A tryptophan on a β-strand is the landmark of this site on phosphoglycerate mutase, a glycolytic enzyme, here from Flavobacteriaceae. The binder is a 68-residue miniprotein. Every structure and every effect on binding described here is a computed prediction, not a measurement.

Target sequence: MRYLLLVLSIICFSCGNDTKQATVSEETTTTTYYLIRHAEKDRNTTDNPELTEQGKKRAAHWADHFKNIDLDAVYSTNYKRTLATAAPTAQKKGLTVQQYDPTKLYDENFQKATFGKNVLIVGHSNTTPTFVNTILGDHRYGDIPDTENGMLYTVWVHDNGTKAVREEKIPVN

Starting binder sequence: QVRRGRLTLILTERKRTPETVEYELRIIPPDDPDPVRDLVIIGPRSASRAELQAFAEAILRQEEGNWR

Computed backbone of the complex, before any changes:
């Protein structure tokens, strides 16, 4: 196992070095995806259930979670529970909720539309981890447990093909 | 939130396949050794150490911006 320690240091030079702006580095671009499952659903409805009161509280809590995180777009599947989960965050950010087809995860059009952006994606216990795995190109995550509604996956995609992922549970207060 | 001091980044190689290399990145705040924010970095087999370090630093800058 090899460790790489990065220590950031600032060294100030007092010289009046007038660095020419003609030196242009190739800009790199990071796309950031935040992926969540819909909040708590009404389990007494078999077709397209709405959020419970606890689910509405969680949806509002997601909006609070993202309040200081820049978002450029919000995507959801076309279900009452996913749309209602996405809505408070989208409203707070002044964004419309865009729909995606859960049978066409991370397709070329989606990639082009989201390039270089910070994007929230709301899905389901199976769809959300599948979306993450599709972005990564790796079967890393299984289905979210039926009782878990607070999982957050964050995926960073570098334009050179390098990726990073974090899985964390976000508590509701 | 107010941040103090510098973050420590520890990048550890975890897995290497013919197609990819996988690292664990730990981000350790100087004022709070817990919680550690761990993430996985997955690059093509050809990814250089410098590219992985640059990506780790870009993630750190974004996360620090989100905390301010």
């Amino acid at each position: 196992m090899r460790y790489l320690l990065l220590v950031l240091s600032i060294i100030c030079f007092s010289c009046g070095n007038d660095t020419k702006q003609a030196t242009v580095s190739e800009e790199t671009t990071t796309t950031t995806y935040y992926l969540i499952r819909h909040a708590e659903k009404d389990r007494n409805t078999t077709d397209n259930p709405e959020l419970t009161e606890q689910g509405k509280k969680r949806a509002a809590h997601w909006a609070d979670h993202f309040k200081n995180i820049d978002l450029d777009a919000v995507y959801s599947t076309n279900y009452k529970r996913t749309l209602a989960t996405a809505a408070p965050t989208a409203q707070k950010k002044g964004l419309t909720v865009q729909q995606y087809d859960p049978t066409k995860l991370y397709d070329e059009n989606f990639q082009k539309a989201t390039f270089g952006k910070n994007v929230l994606i709301v899905g389901h216990s199976n769809t959300t981890p599948t979306f993450v795995n599709t972005i990564l190109g790796d079967h890393r995550y299984g289905d979210i447990p039926d009782t878990e509604n607070g999982m957050l996956y964050t995926v960073w995609v570098h334009d050179n093909g390098t990726k990073a992922v974090r899985e964390e549970k976000i508590p509701v207060n | 939130q107010v941040r103090r001091g510098r973050l420590t980044l520890i990048l550890t190689e975890r897995k290497r396949t013919p197609e990819t290399v996988e690292y664990e990145l730990r981000i350790i705040p100087p004022d709070d050794p817990d919680p550690v924010r761990d993430l996985v970095i997955i690059g093509p087999r050809s990814a250089s150490r410098a590219e992985l370090q640059a990506f780790a630093e870009a993630i750190l800058r974004q996360e620090e911006g989100n905390w301010r």

That tryptophan is the target's Trp156. The binder's Leu39, Phe55, Ile59 and Glu63 gather around it, while the binder's fourth strand pairs with the target's backbone at Lys163 and Val165. Each step mutates the incumbent, meaning the best design so far, and is compared with it.

## Step 1: Position 40

What does V40A do in the binder's fourth strand? It is predicted to be neutral, so the starting design remains the incumbent. Ala40 makes the same backbone hydrogen bond with the target's Val165 as valine does, and such a bond needs no particular side chain. The binder shifts, and its Glu22 moves away from the like-charged Asp138 of the target, with no net benefit.

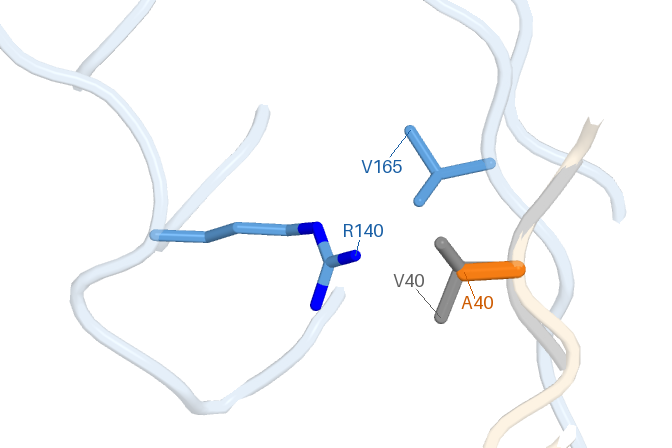
V40A beside the target's Arg140 and Val165, with the old side chain gray, the new one orange and target residues blue. These views use one predicted model apiece and draw its polar contacts as dashes; a bond that most other predictions lack is treated as absent in the text.

## Step 2: Position 42

How does I42Q fare, further along that strand? It is predicted to weaken binding and is dropped. Gln42 keeps the backbone pairing with the target's Lys163 and adds a hydrogen bond to its Asp138. That bond may be worth little because both partners can already bond with water, whereas the lost isoleucine is branched at its β-carbon, a shape that suits strands.

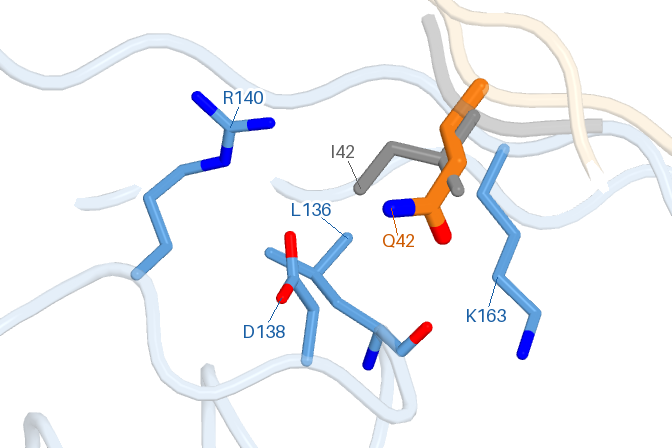
I42Q with the target's Leu136, Asp138, Arg140 and Lys163.

## Step 3: Position 39

What happens when L39V shortens a side chain on the same strand? The modelled interface improves, and this design becomes the incumbent. Like leucine, Val39 rests against the target's Trp156 and Arg166. With the partners unchanged, the gain may come from a neater fit or from valine's greater preference for strands.

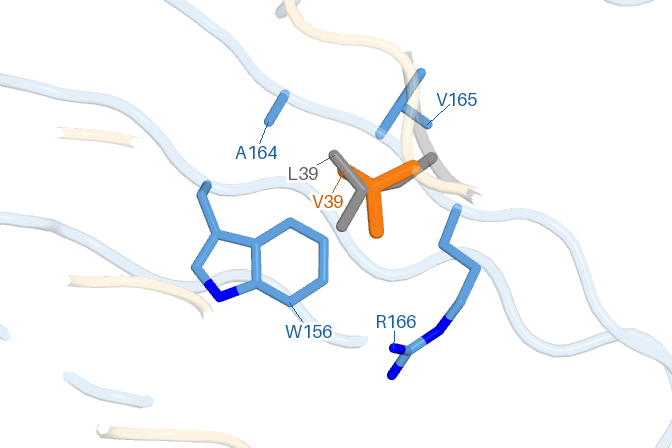
L39V with the target's Trp156, Ala164, Val165 and Arg166.

## Step 4: Position 4

What is the effect of R4V, in the binder's first strand? It is predicted to strengthen binding and is carried forward. Neither residue has a lasting contact with the target, so contacts do not explain the result. The binder does settle into a different position, and valine may act indirectly by steadying its sheet.

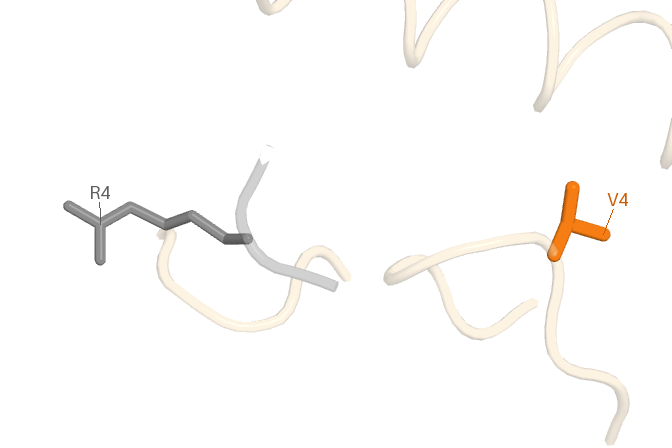
R4V, with the old binder laid onto the new pose and no target residue near enough to draw.

## Step 5: Positions 38 and 46

What comes of pairing D38I in the fourth strand with S46R in a loop? Predicted binding is about the same, and neither is kept. Ile38, like the aspartate, only grazes the target's Val165 and Arg166, and position 46 stays free of the target as serine or arginine. The changes in charge seem to find no partner.

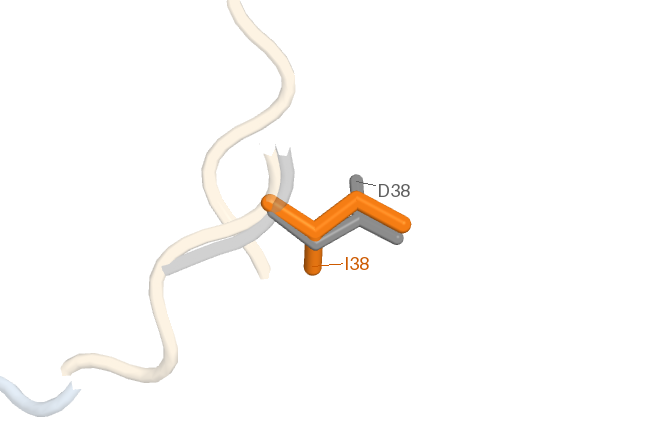
D38I, with no target residue near enough to draw.

## Step 6: Positions 37 and 38

How do the neighbouring strand mutations R37S and D38T perform? Together they are predicted to be beneficial, and both join the incumbent. Arg37 has no regular partner, but Ser37 forms a hydrogen bond with the target's Arg166. Thr38 still only brushes Val165 and Arg166. A small hydroxyl side chain plausibly suits the target's arginine better than another positive charge does, though threonine's liking for strands could also contribute. Neither mutation is tested alone.

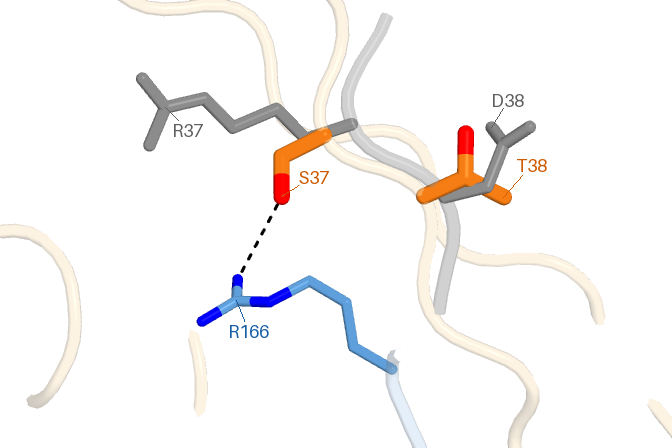
R37S and D38T with the target's Arg166.

## Step 7: Position 22

What follows from E22D, in the binder's third strand? The modelled interface deteriorates, so Glu22 stays. Asp22 retains the salt bridge to the target's Arg140 and is no longer close to the like charge of Asp138, while the binder's Ile42 gains contact with the target's Leu136. These changes look helpful and do not account for the loss. Perhaps the shorter acid bridges less comfortably, or is less at home in a strand.

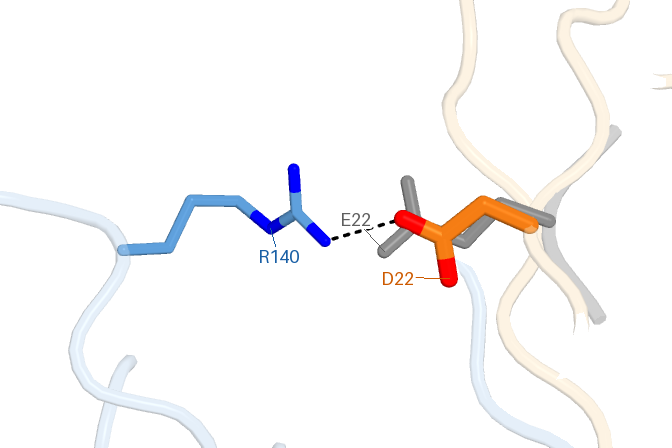
E22D with the target's Arg140.

## Step 8: Positions 38 and 43

What do T38L and G43A do, near opposite ends of the fourth strand? The pair is predicted to be deleterious and is discarded. Leu38 remains on the fringe of the target's Val165 and Arg166. Ala43 presses against the target's Thr162, which glycine only skims, and the binder's Pro44 now meets it too. The added methyl group may crowd this spot, or leucine may support the strand less well than threonine.

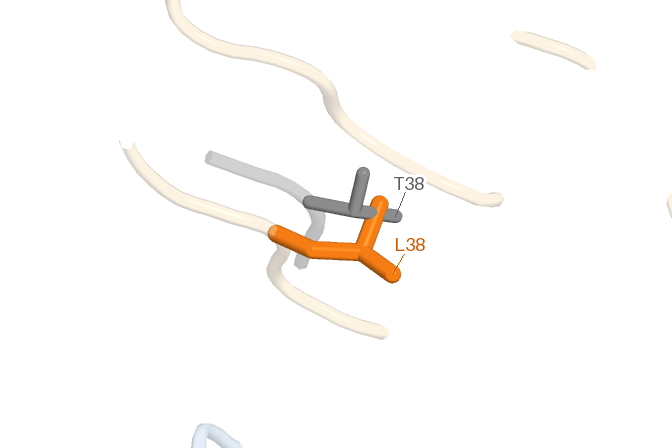
T38L, with the old binder laid onto the new pose and no target residue near enough to draw.

## Step 9: Position 68

What does R68Q do at the binder's C-terminus? It leaves predicted binding essentially unchanged and is not adopted. Neither arginine nor glutamine holds a consistent contact with the target here, so the positive charge appears to matter little.

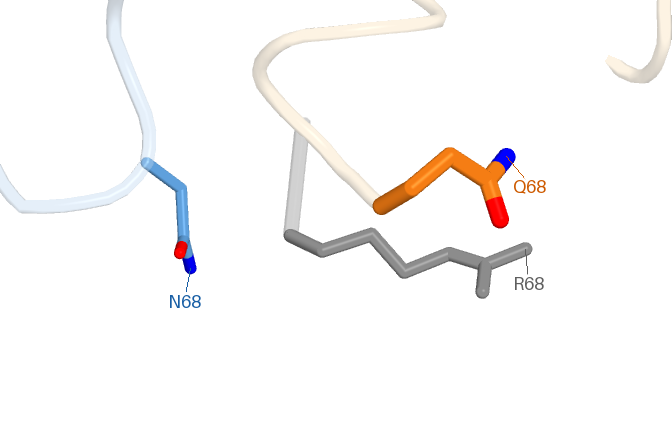
The binder's R68Q with the target's Asn68.

## Step 10: Position 59

How does the binder's helix respond to I59P? The mutation is predicted to weaken binding greatly, and Ile59 is retained. Pro59 still lies against the target's Trp156, but the damage appears a turn later. The binder's Gln62 loses its hydrogen bonds to the target's Thr32 and Trp156, and Glu63 comes off the tryptophan. New contact between the binder's Leu52 and the target's Thr162 does not compensate. Proline cannot donate a backbone hydrogen bond, so it probably distorts the helix that positions these residues.

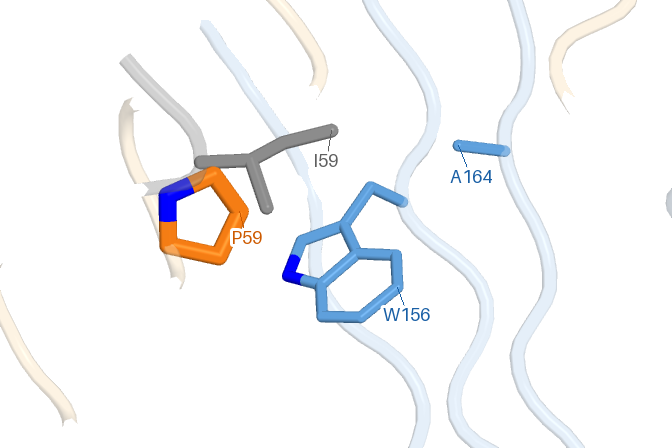
I59P with the target's Trp156 and Ala164.

## Step 11: Positions 55 and 68

What happens when F55Y in the helix accompanies R68Q? The modelled interface deteriorates sharply, and the incumbent stands. Phe55 nestles among the target's Trp156, His158, Thr162, Lys163 and Ala164. Tyr55 gains a hydrogen bond to the backbone of Trp156 but gives up close packing with that residue and Ala164. Gln68 stays clear of the target and is neutral alone in step 9, which points to the tyrosine. Its hydroxyl probably pushes the ring out of a snug seat.

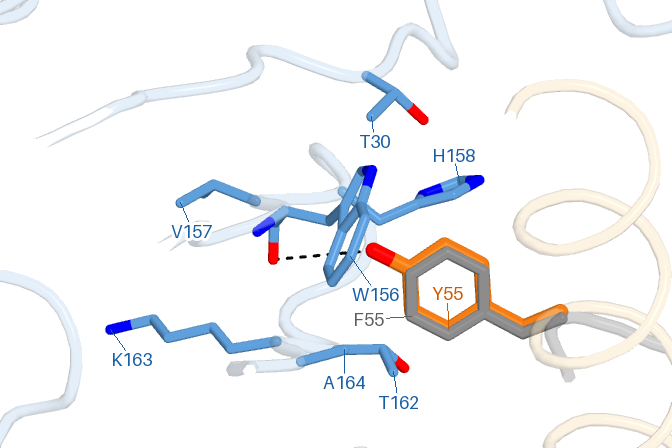
F55Y, with the old binder laid onto the new pose, among target residues including Trp156, His158, Thr162, Lys163 and Ala164.

## Step 12: Positions 35 and 40

What results from P35D in a loop together with V40T in the fourth strand? They are predicted to strengthen binding, and both are carried forward. Position 35 has no stable target contact before or after, and Thr40 preserves the backbone bond to the target's Val165. The binder's Glu63 even loses its packing against Trp156, so the contacts offer no clear explanation. Threonine keeps valine's branched shape while adding polarity, and aspartate may relax the loop, but their effects cannot be separated.

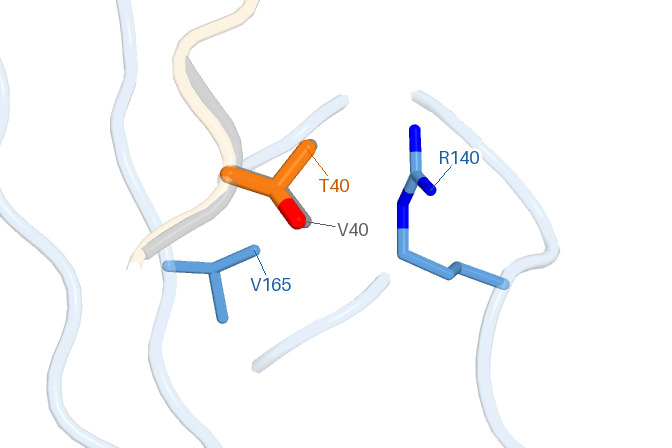
V40T with the target's Arg140 and Val165.

## Step 13: Positions 58 and 68

How does A58I in the helix fare alongside R68Q? The combination is predicted to be neutral and is set aside. Ile58 just reaches the target's Thr28, Thr30 and His158, which alanine does not. The binder's Arg68 lies against the target's Asn68 in this incumbent, and glutamine loosens that contact. The binder's Val39 also loses contact with the target's Ala164, and Gln62 loses its bond to the target's Asn118. Small gains and losses may be cancelling.

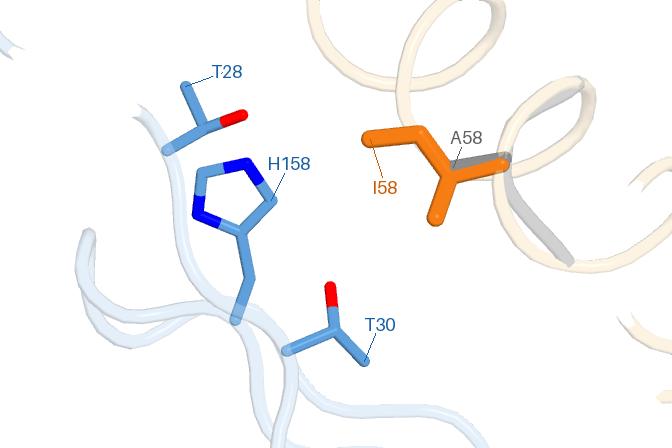
A58I with the target's Thr28, Thr30 and His158.

## Step 14: Positions 47 and 62

What do A47V in a loop and Q62R in the helix bring? They are predicted to be strongly deleterious, and neither is kept. Gln62 forms hydrogen bonds with the target's Thr32, Asn118 and Trp156. Arg62 keeps only Asn118 of these, reaching instead to lie against Thr30 and bond with its backbone. Val47 comes into glancing contact with the target's Asn160 and Thr162, the binder shifts, and its Glu63 bonds to the target's Tyr34. Glutamine can both donate and accept hydrogen bonds while the longer arginine only donates, a likely source of the loss, though A47V may share in it.

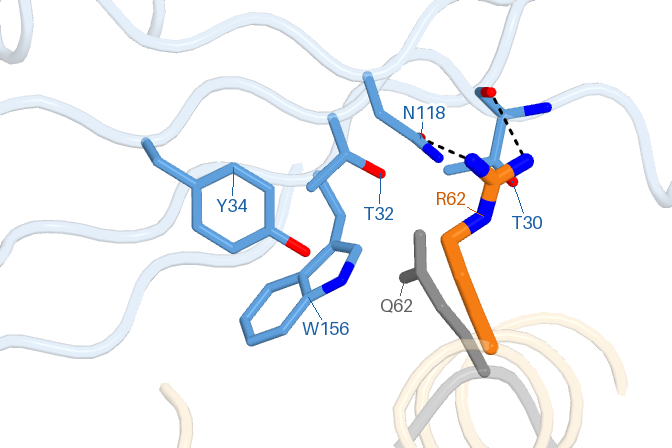
Q62R with the target's Thr30, Thr32, Tyr34, Asn118 and Trp156.

## Step 15: Position 63

What about E63P, later in the helix? Binding is predicted to weaken, so Glu63 remains. Its salt bridge to the target's Arg166 disappears, and proline finds no partner. The binder's Trp67 moves onto the target's Trp156 and Arg166, while Val39 parts from Ala164 and Gln62 from Asn118. Both the missing charge and a disturbed helix could be responsible.

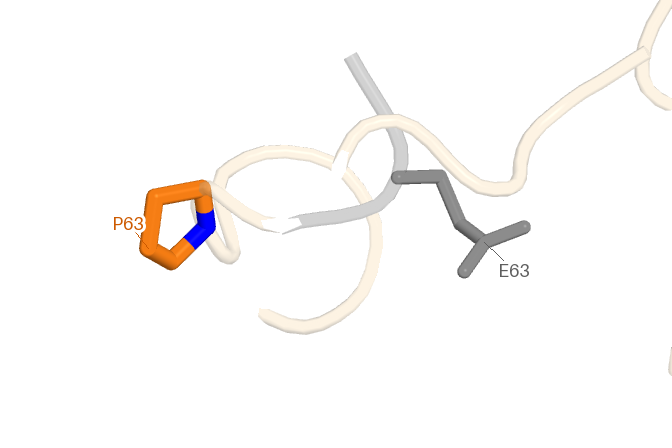
E63P, with the old binder laid onto the new pose and no target residue near enough to draw.

## Step 16: Positions 41 and 43

How do I41V and G43A work together in the fourth strand? The modelled interface gets worse, and both are dropped. Val41, like isoleucine, has only light contact with the target's Thr162, Lys163 and Ala164. Ala43 again sits against Thr162, and the binder's Pro44 meets the target's Gly161 and Thr162. The parallel with step 8 suggests that glycine suits position 43, although G43A is never tested alone.

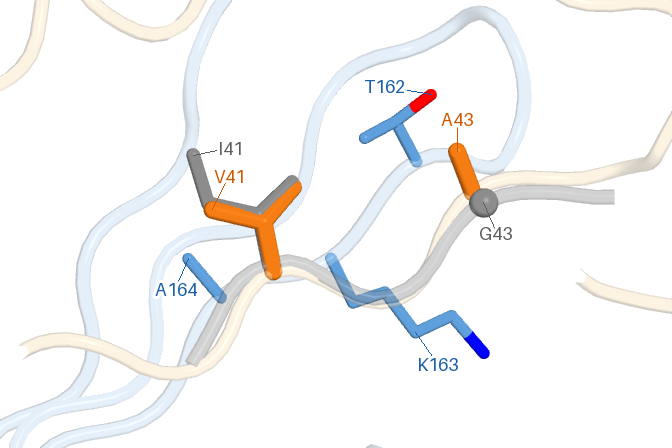
I41V and G43A with the target's Thr162, Lys163 and Ala164.

## Step 17: Position 58

What does A58I do by itself? Predicted binding hardly changes, and the incumbent keeps Ala58. Ile58 brushes the target's Thr28 and Thr30, and the binder's Gln62 again loses its bond to Asn118. Extra bulk at this rim appears to offer no net gain.

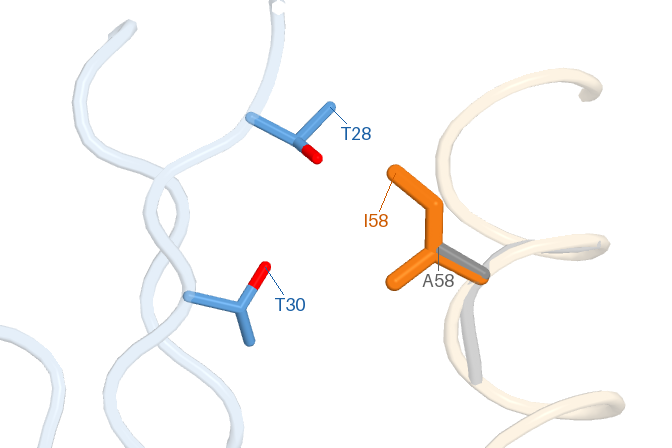
A58I with the target's Thr28 and Thr30.

## The resulting design

The best design is the one from step 12, carrying R4V, P35D, R37S, D38T, L39V and V40T. It is predicted to bind far better than the starting design, and its interface is modelled with confidence.

Final binder sequence: QVRVGRLTLILTERKRTPETVEYELRIIPPDDPDDVSTVTIIGPRSASRAELQAFAEAILRQEEGNWR

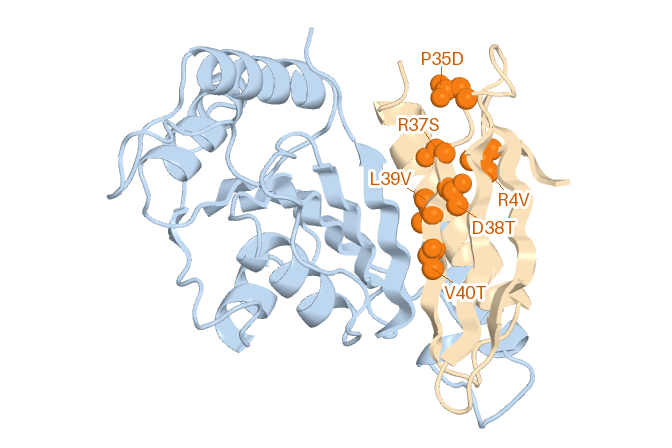
The final complex, with the target pale blue, the binder pale orange and side chains that differ from the start as orange spheres.

## What the target wants

The predictions favor a binder that covers the target's Trp156 with nonpolar side chains: a compact valine at 39, phenylalanine at 55 and isoleucine at 59 on an unbroken helix. Beside them, Gln62 supplies an amide for the target's Thr32, Asn118 and Trp156, with the Asn118 bond apparently the most expendable.

They also favor a strand that pairs with the target's Val165 and Lys163 through binder positions 40 and 42. The best design has β-branched residues at both, and glycine at 43. The target's arginines are met by acidic or small polar partners: the binder's Glu22 for Arg140, and its Glu63 and Ser37 for Arg166. Away from the interface, valine is preferred to arginine at position 4.

The models argue against proline in the helix, tyrosine at 55, glutamine at 42 and aspartate at 22, and less certainly against arginine at 62 and alanine at 43. An added hydrogen bond or contact is not enough by itself, since several designs gain one and are still predicted to bind more weakly.